The starting design is a 64-residue minibinder modelled against a C-type lectin domain-containing protein from Dreissena polymorpha.

Target sequence: MPYLEMSSRSAKGLPSCALLCSDDCWYLKYEDDGSGSGTCDLYKLRDTRDTNLKFVNISNTYKKVEPSARKYIGITRIYSWQVAQDNCERFGGKLAAAETTSQLNAIRAIPVSQWLWLGARRNESGWFWLSGVAMDTTPAYNAEGGCLYLYEGNKIDAGCEGGHYSVCELQF

Starting binder sequence: MKKKKKITLEKQLPPDADDDDAFEAMAGLRPLIIEAFLRNENVTATIKLDDDGKIILTITFDED

Structure prediction before any mutation:
Amino acid sequence: MPYLEMSSRSAKGLPSCALLCSDDCWYLKYEDDGSGSGTCDLYKLRDTRDTNLKFVNISNTYKKVEPSARKYIGITRIYSWQVAQDNCERFGGKLAAAETTSQLNAIRAIPVSQWLWLGARRNESGWFWLSGVAMDTTPAYNAEGGCLYLYEGNKIDAGCEGGHYSVCELQF
Amino acid sequence: MKKKKKITLEKQLPPDADDDDAFEAMAGLRPLIIEAFLRNENVTATIKLDDDGKIILTITFDED
């Protein structure tokens, strides 16, 4: 059975607490006591092959998060489109869609790369985000791949077996 | 004026780790990433896997 082994110590803020979480430390909780320091709880995952890990609320002081807001994770490792999508699914998400200018700008602000896989494919009916939303623009280049990547803010039709960095989206 | 905060977490994969081991190690960071998004605003998260097999999680957010 996987479990989180906990240890606790004082730290002068979340960054200091995070520095203590190294090696097989996979989770931390920091509770600010209001004085510029706080309690730093460090959790080591003792079975990394368990896909049944659950998010556990460890604090009564959650900040409210917009439930519909998308969250983005930049992945700085070169993958093909399908491998990038498979990796995002392991996070419980998918390759990011940029359905709005605001979403596109949020993705571009992540310090990953100028060339990123995005979550859209071409079929006989046109281009669709993985959300099912139709793209309102045609990608600038039409390669015989039908996989979408972002280069310097431009949407490009690319060969799916190419290698790019990626951005995953989560919604929770 | 809000102050940006940055967290960096590093984990070294064993020398004999394969791609599936790397995937599982990165996926294991999901609880930390979710917690960061739930507790903070304007969160940016990146995961890097370098050529030496080091996984580097970087999280930035606004201190409220």

The binder's second strand pairs with a target strand, with binder A45, I47 and L49 forming backbone hydrogen bonds to target G74 and T76. Alongside it, the binder's helix lays hydrophobic side chains against target Y27, I73, F91 and F172 and forms a salt bridge with target R90. However plausible, all structures and binding effects described here are computed rather than measured.

## Variant 1: F23H

Binder F23, in the helix, rests against target Y79, V83, N87 and R90. The predicted binding outcome for F23H, compared with the starting design, is a gain. Histidine gives up V83 but keeps the other contacts and adds a hydrogen bond to Y79 as the pose shifts. A polar ring probably suits this largely polar patch better. F23H is carried forward in the running best.

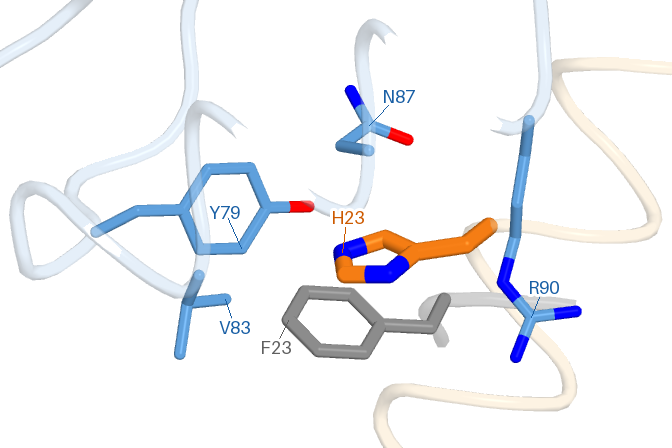
F23H, with the old side chain in gray, the new one in orange, and target Y79, V83, N87 and R90 in blue. Here and below, any dashes link polar atoms that lie close in one sampled model; the discussion ignores those that don't recur across predictions.

## Variant 2: F37W

Binder F37, late in the helix, contacts target K71 and F172. With F37W, the modelled complex seems about as tightly bound as the running best. The larger ring also reaches target I73 and L170, but this extra coverage brings no evident benefit, and the change is not kept.

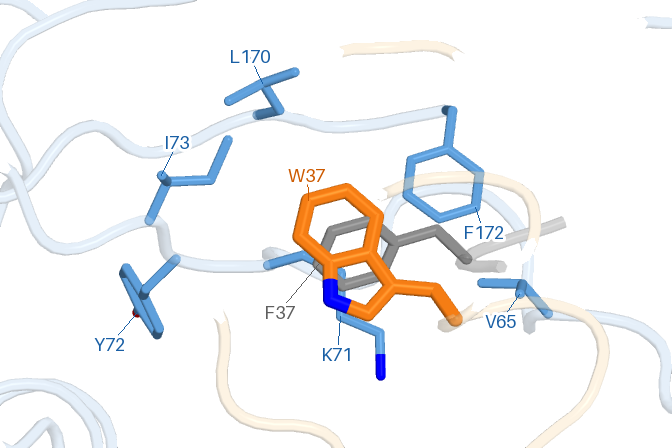
F37W beside target K71, I73, L170 and F172.

## Variant 3: L49Q

Binder L49, in the second strand, lies against target R77 and hydrogen-bonds through its backbone to target T76 and R77. The binder with L49Q is expected to bind far less avidly than the running best. No reliable bound arrangement emerges. Glutamine could make the same backbone bonds, which suggests that leucine's nonpolar side chain matters here.

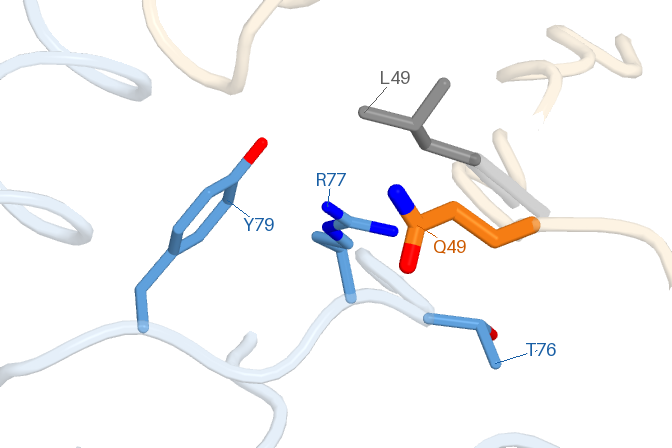
L49Q superimposed on the earlier pose, with target T76, R77 and Y79.

## Variant 4: L9F

Binder L9, in the first strand, makes no persistent contact with the target. For L9F, the computed outcome against the running best is a wash. The pose moves, but phenylalanine also finds no lasting partner, which may explain the indifference.

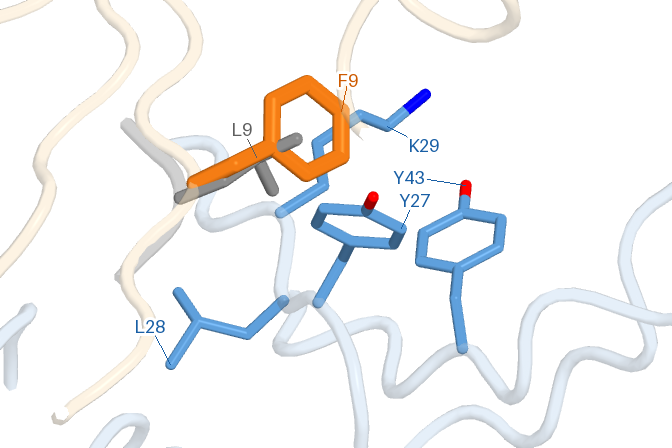
L9F near target Y27, L28, K29 and Y43, with the old binder superimposed on the new pose.

## Variant 5: P31D+F37M

Both changes fall in the binder's helix, where P31 has no stable target contact in the running best and F37 touches target K71 and F172. With P31D+F37M, the predicted complex seems much more loosely bound. The binder can no longer be placed with confidence. The added charge, the loss of proline's rigidity or the missing aromatic ring could each contribute, and their effects cannot be separated.

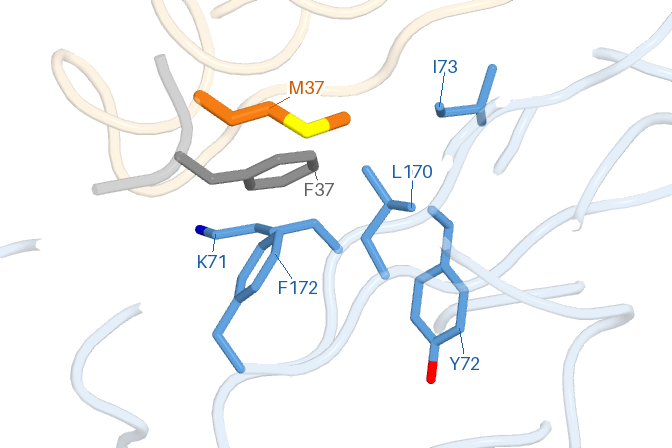
The F37M change, with target K71, I73, L170 and F172.

## Variant 6: L49V

Binder L49 holds the end of the strand pairing at target T76 and R77. With L49V, the binder is predicted to bind less avidly than the running best. Valine keeps the bond to T76 and still touches R77, but loses the backbone hydrogen bond to that arginine, whose salt bridge passes from binder D51 to binder D19. Taken with L49Q, this suggests that both leucine's reach and its nonpolar character help position target R77.

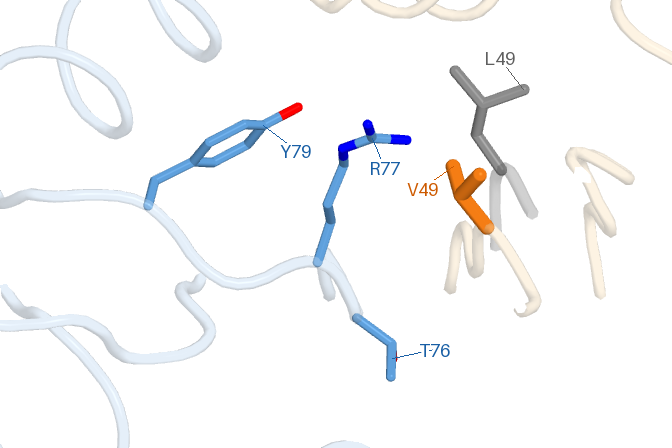
L49V beside target T76, R77 and Y79.

## Variant 7: T46Y

Binder T46, in the second strand, sits against target G74 and P111. The modelled outcome for T46Y, relative to the running best, is a loss. Tyrosine additionally reaches target I110 and V112, but the binder moves and its L49 loses the hydrogen bond to target R77. The bulky ring may gain local contact at the expense of fit further along the strand.

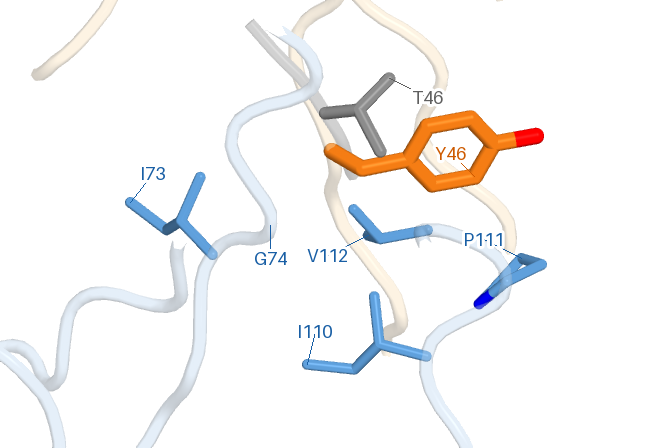
T46Y among target G74, I110, P111 and V112.

## Variant 8: K11W

Binder K11, in the first strand, has no consistent partner on the target. With K11W, the computed complex seems about as tightly bound as before. Tryptophan makes no lasting contact either, so its large hydrophobic surface apparently goes unused.

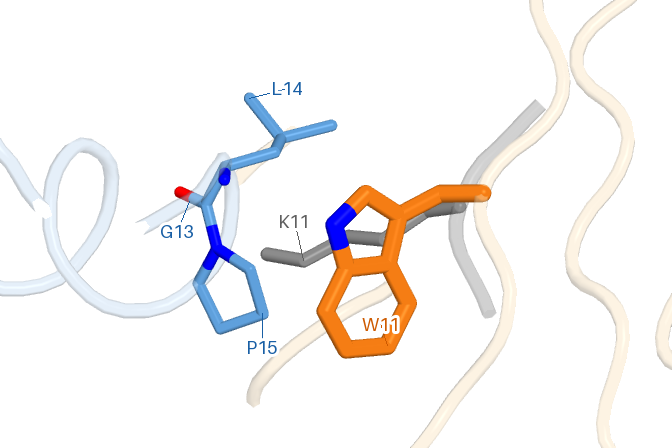
K11W near target G13, L14 and P15, with the old binder overlaid on the new pose.

## Variant 9: L32A

In the running best, binder L32 reaches from the helix to target F55. The binder with L32A is expected to bind about as avidly. Alanine loses that contact and gains no other, implying that it contributes little.

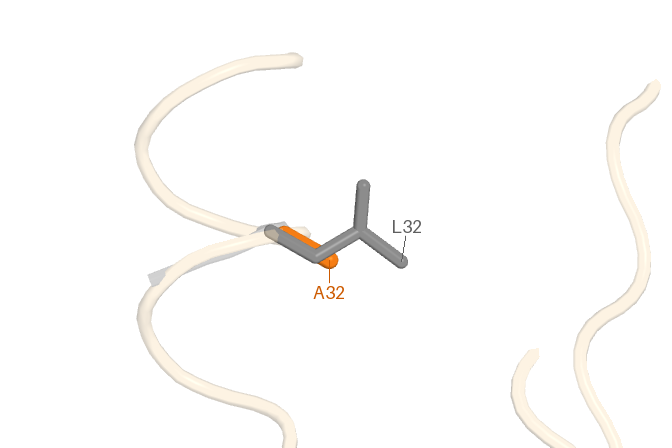
L32A, with the old binder overlaid on the new pose and no target residue near enough to draw.

## Variant 10: A45W

Binder A45, in the second strand, shares a backbone hydrogen bond with target G74. The predicted outcome for A45W, set against the running best, is a large loss. No dependable pose is found. Tryptophan is probably too bulky to let the two strands approach and pair.

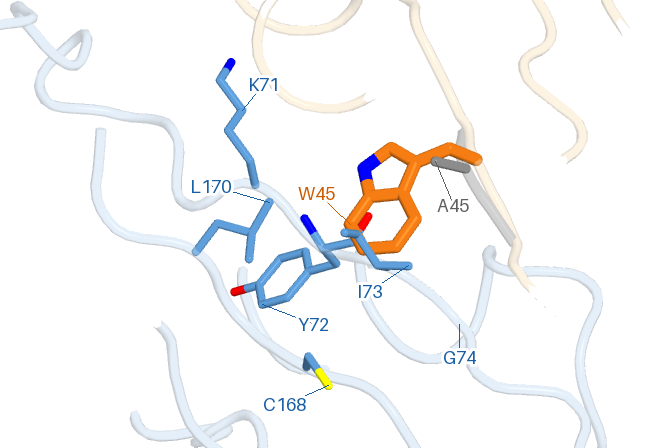
A45W superimposed on the earlier pose, with target Y72, I73, G74 and L170.

## Variant 11: F37Y+A45L

Binder F37 meets target K71 and F172, while binder A45 pairs with target G74. With F37Y+A45L, the modelled complex seems far more loosely bound than the running best. Those contacts survive, and the tyrosine adds a hydrogen bond to the backbone of target Y72. However, target R77 loses both its hydrogen bond to binder L49 and its salt bridge with binder D51. Crowding by leucine would agree with A45W, but neither change is tested alone.

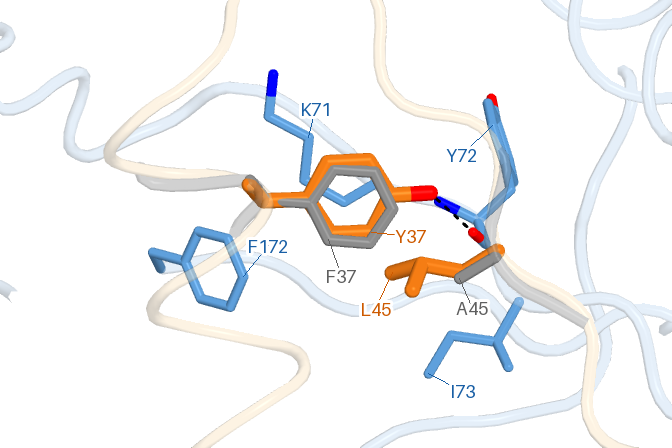
F37Y+A45L near target K71, Y72, I73 and F172, with the old binder superimposed on the new pose.

## Variant 12: F37W+N40Y

Binder F37 leans on target K71 and F172, whereas binder N40, in the loop after the helix, has no persistent target contact. The binder with F37W+N40Y is predicted to bind more avidly than the running best. In the shifted pose, binder W37 adds target I73 and binder R30 reaches target L170, while the new tyrosine has no regular partner. Because F37W alone is neutral, N40Y appears to contribute, by itself or together with the tryptophan, though its contacts do not show how. Both changes are carried forward.

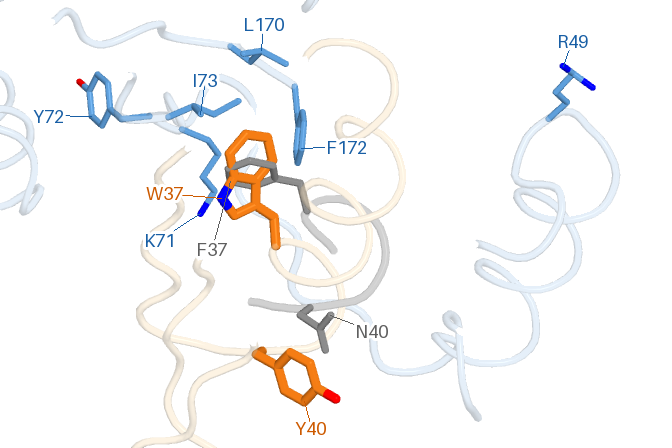
F37W+N40Y with target R49, K71, I73, L170 and F172.

## Variant 13: T46I

Binder T46 contacts target G74 and P111. For T46I, the computed outcome against the new running best is a wash. Isoleucine adds target I110 and V112, but binder T44 loses its contact with target P111, and these effects may offset each other.

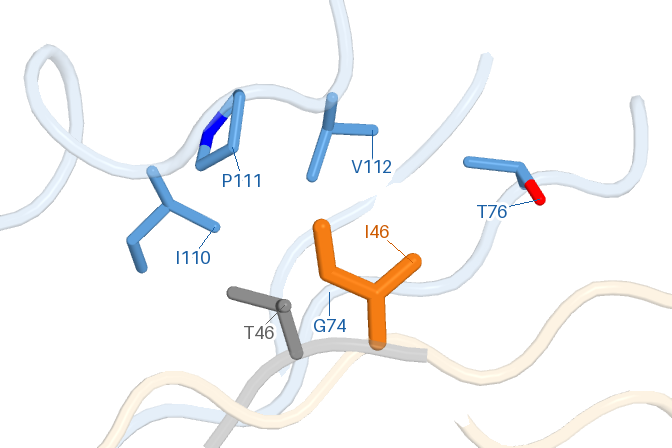
T46I among target G74, I110, P111 and V112.

## Variant 14: E24D

Binder E24, in the helix, forms a salt bridge with target R90. With E24D, the predicted complex seems roughly as tightly bound as the running best. Aspartate preserves the bridge, probably because the flexible arginine can accommodate a shorter acid.

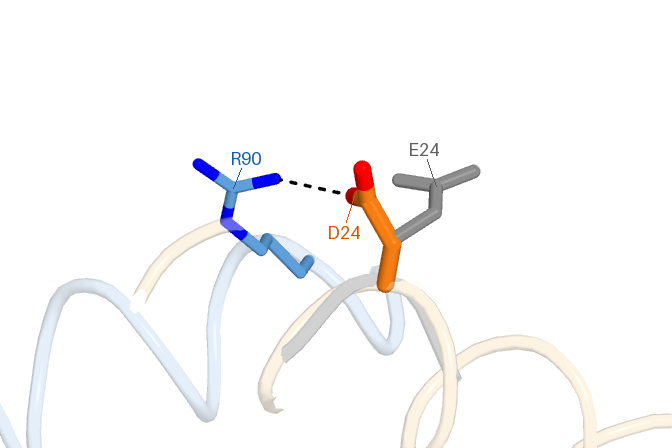
E24D and target R90, with the old binder overlaid on the new pose.

## Variant 15: Q12N

Binder Q12, in the first strand, does not consistently touch the target. The binder with Q12N is expected to bind about as avidly as the running best. Asparagine is likewise unengaged, and although binder H23 no longer rests against target Y79, there is no evident cost.

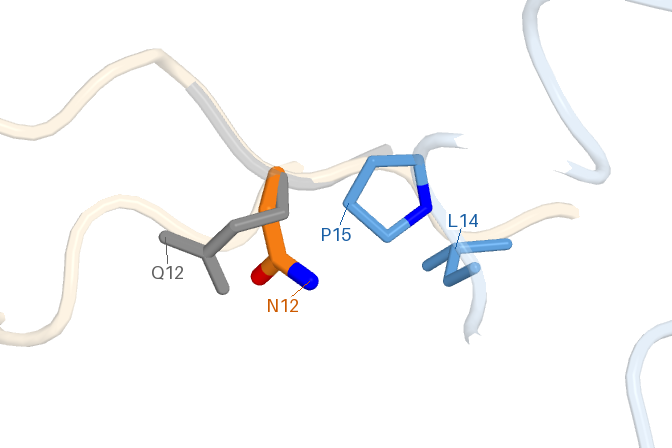
Q12N near target L14 and P15, with the old binder superimposed on the new pose.

## Variant 16: D20E+T46V

Binder D20, early in the helix, forms a salt bridge with target R90, and binder T46 touches target G74 and P111. The modelled outcome for D20E+T46V is little different from the running best. Glutamate keeps the bridge, and valine adds target V112. Retaining the charge at one site and the branched shape at the other probably explains the tolerance. Neither change is kept.

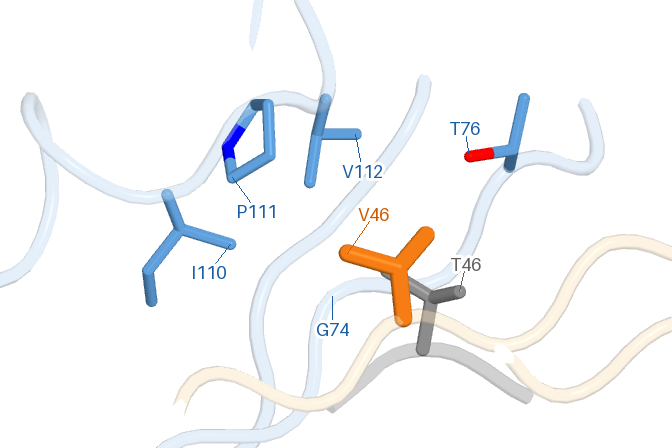
The T46V change, with target G74, P111 and V112.

## Variant 17: A45V

Binder A45 engages the target only through its backbone bond to target G74. With A45V, the computed complex seems more tightly bound than the running best. Valine keeps that bond and adds contact with target I73. Compact and well suited to strands, it plausibly fills a space too small for tryptophan and perhaps for leucine. A45V is carried forward.

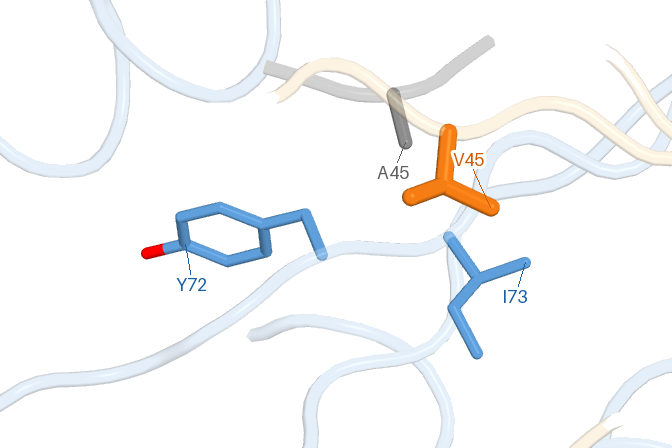
A45V beside target Y72 and I73.

## The final design and the target's preferences

The overall best design is F23H+F37W+N40Y+A45V. It is predicted to bind far better than the starting design, and its interface is modelled with confidence.

Final binder sequence: MKKKKKITLEKQLPPDADDDDAHEAMAGLRPLIIEAWLRYENVTVTIKLDDDGKIILTITFDED

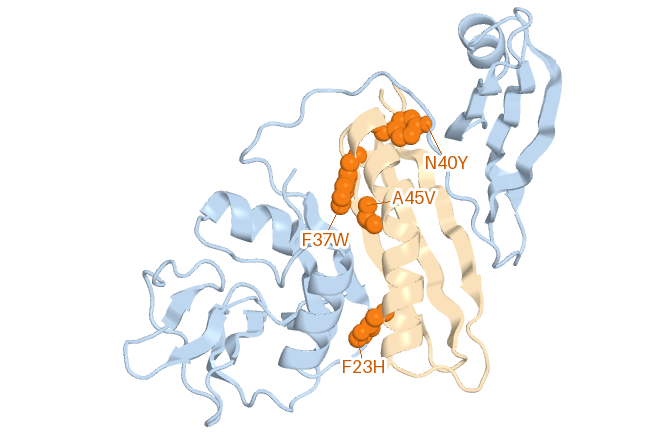
The final complex, with the target in pale blue, the binder in pale orange and the side chains that differ from the start as orange spheres.

The predictions favor a binder whose positions 45, 47 and 49 pair with the target backbone at G74 and T76. Along this strand they prefer a compact valine at 45 against target I73 and leucine at 49 against target R77, which binder D51 also holds by a salt bridge. Binder I47, never varied, covers target I73, I75 and F91.

On the helix, they favor a hydrogen-bonding histidine at binder position 23 facing target Y79, and accept either acid at binder positions 20 and 24 opposite target R90. Binder W37, over target K71, I73, L170 and F172, is favored in company with binder Y40, which touches target W26 in the final model.

The predictions disfavor large aromatic residues at binder positions 45 and 46, a shorter or polar replacement for binder L49, and the combinations P31D+F37M and F37Y+A45L. The first-strand changes tried offer no predicted benefit, and added contacts appear to be a poor trade when they come with a disturbed hold on target R77.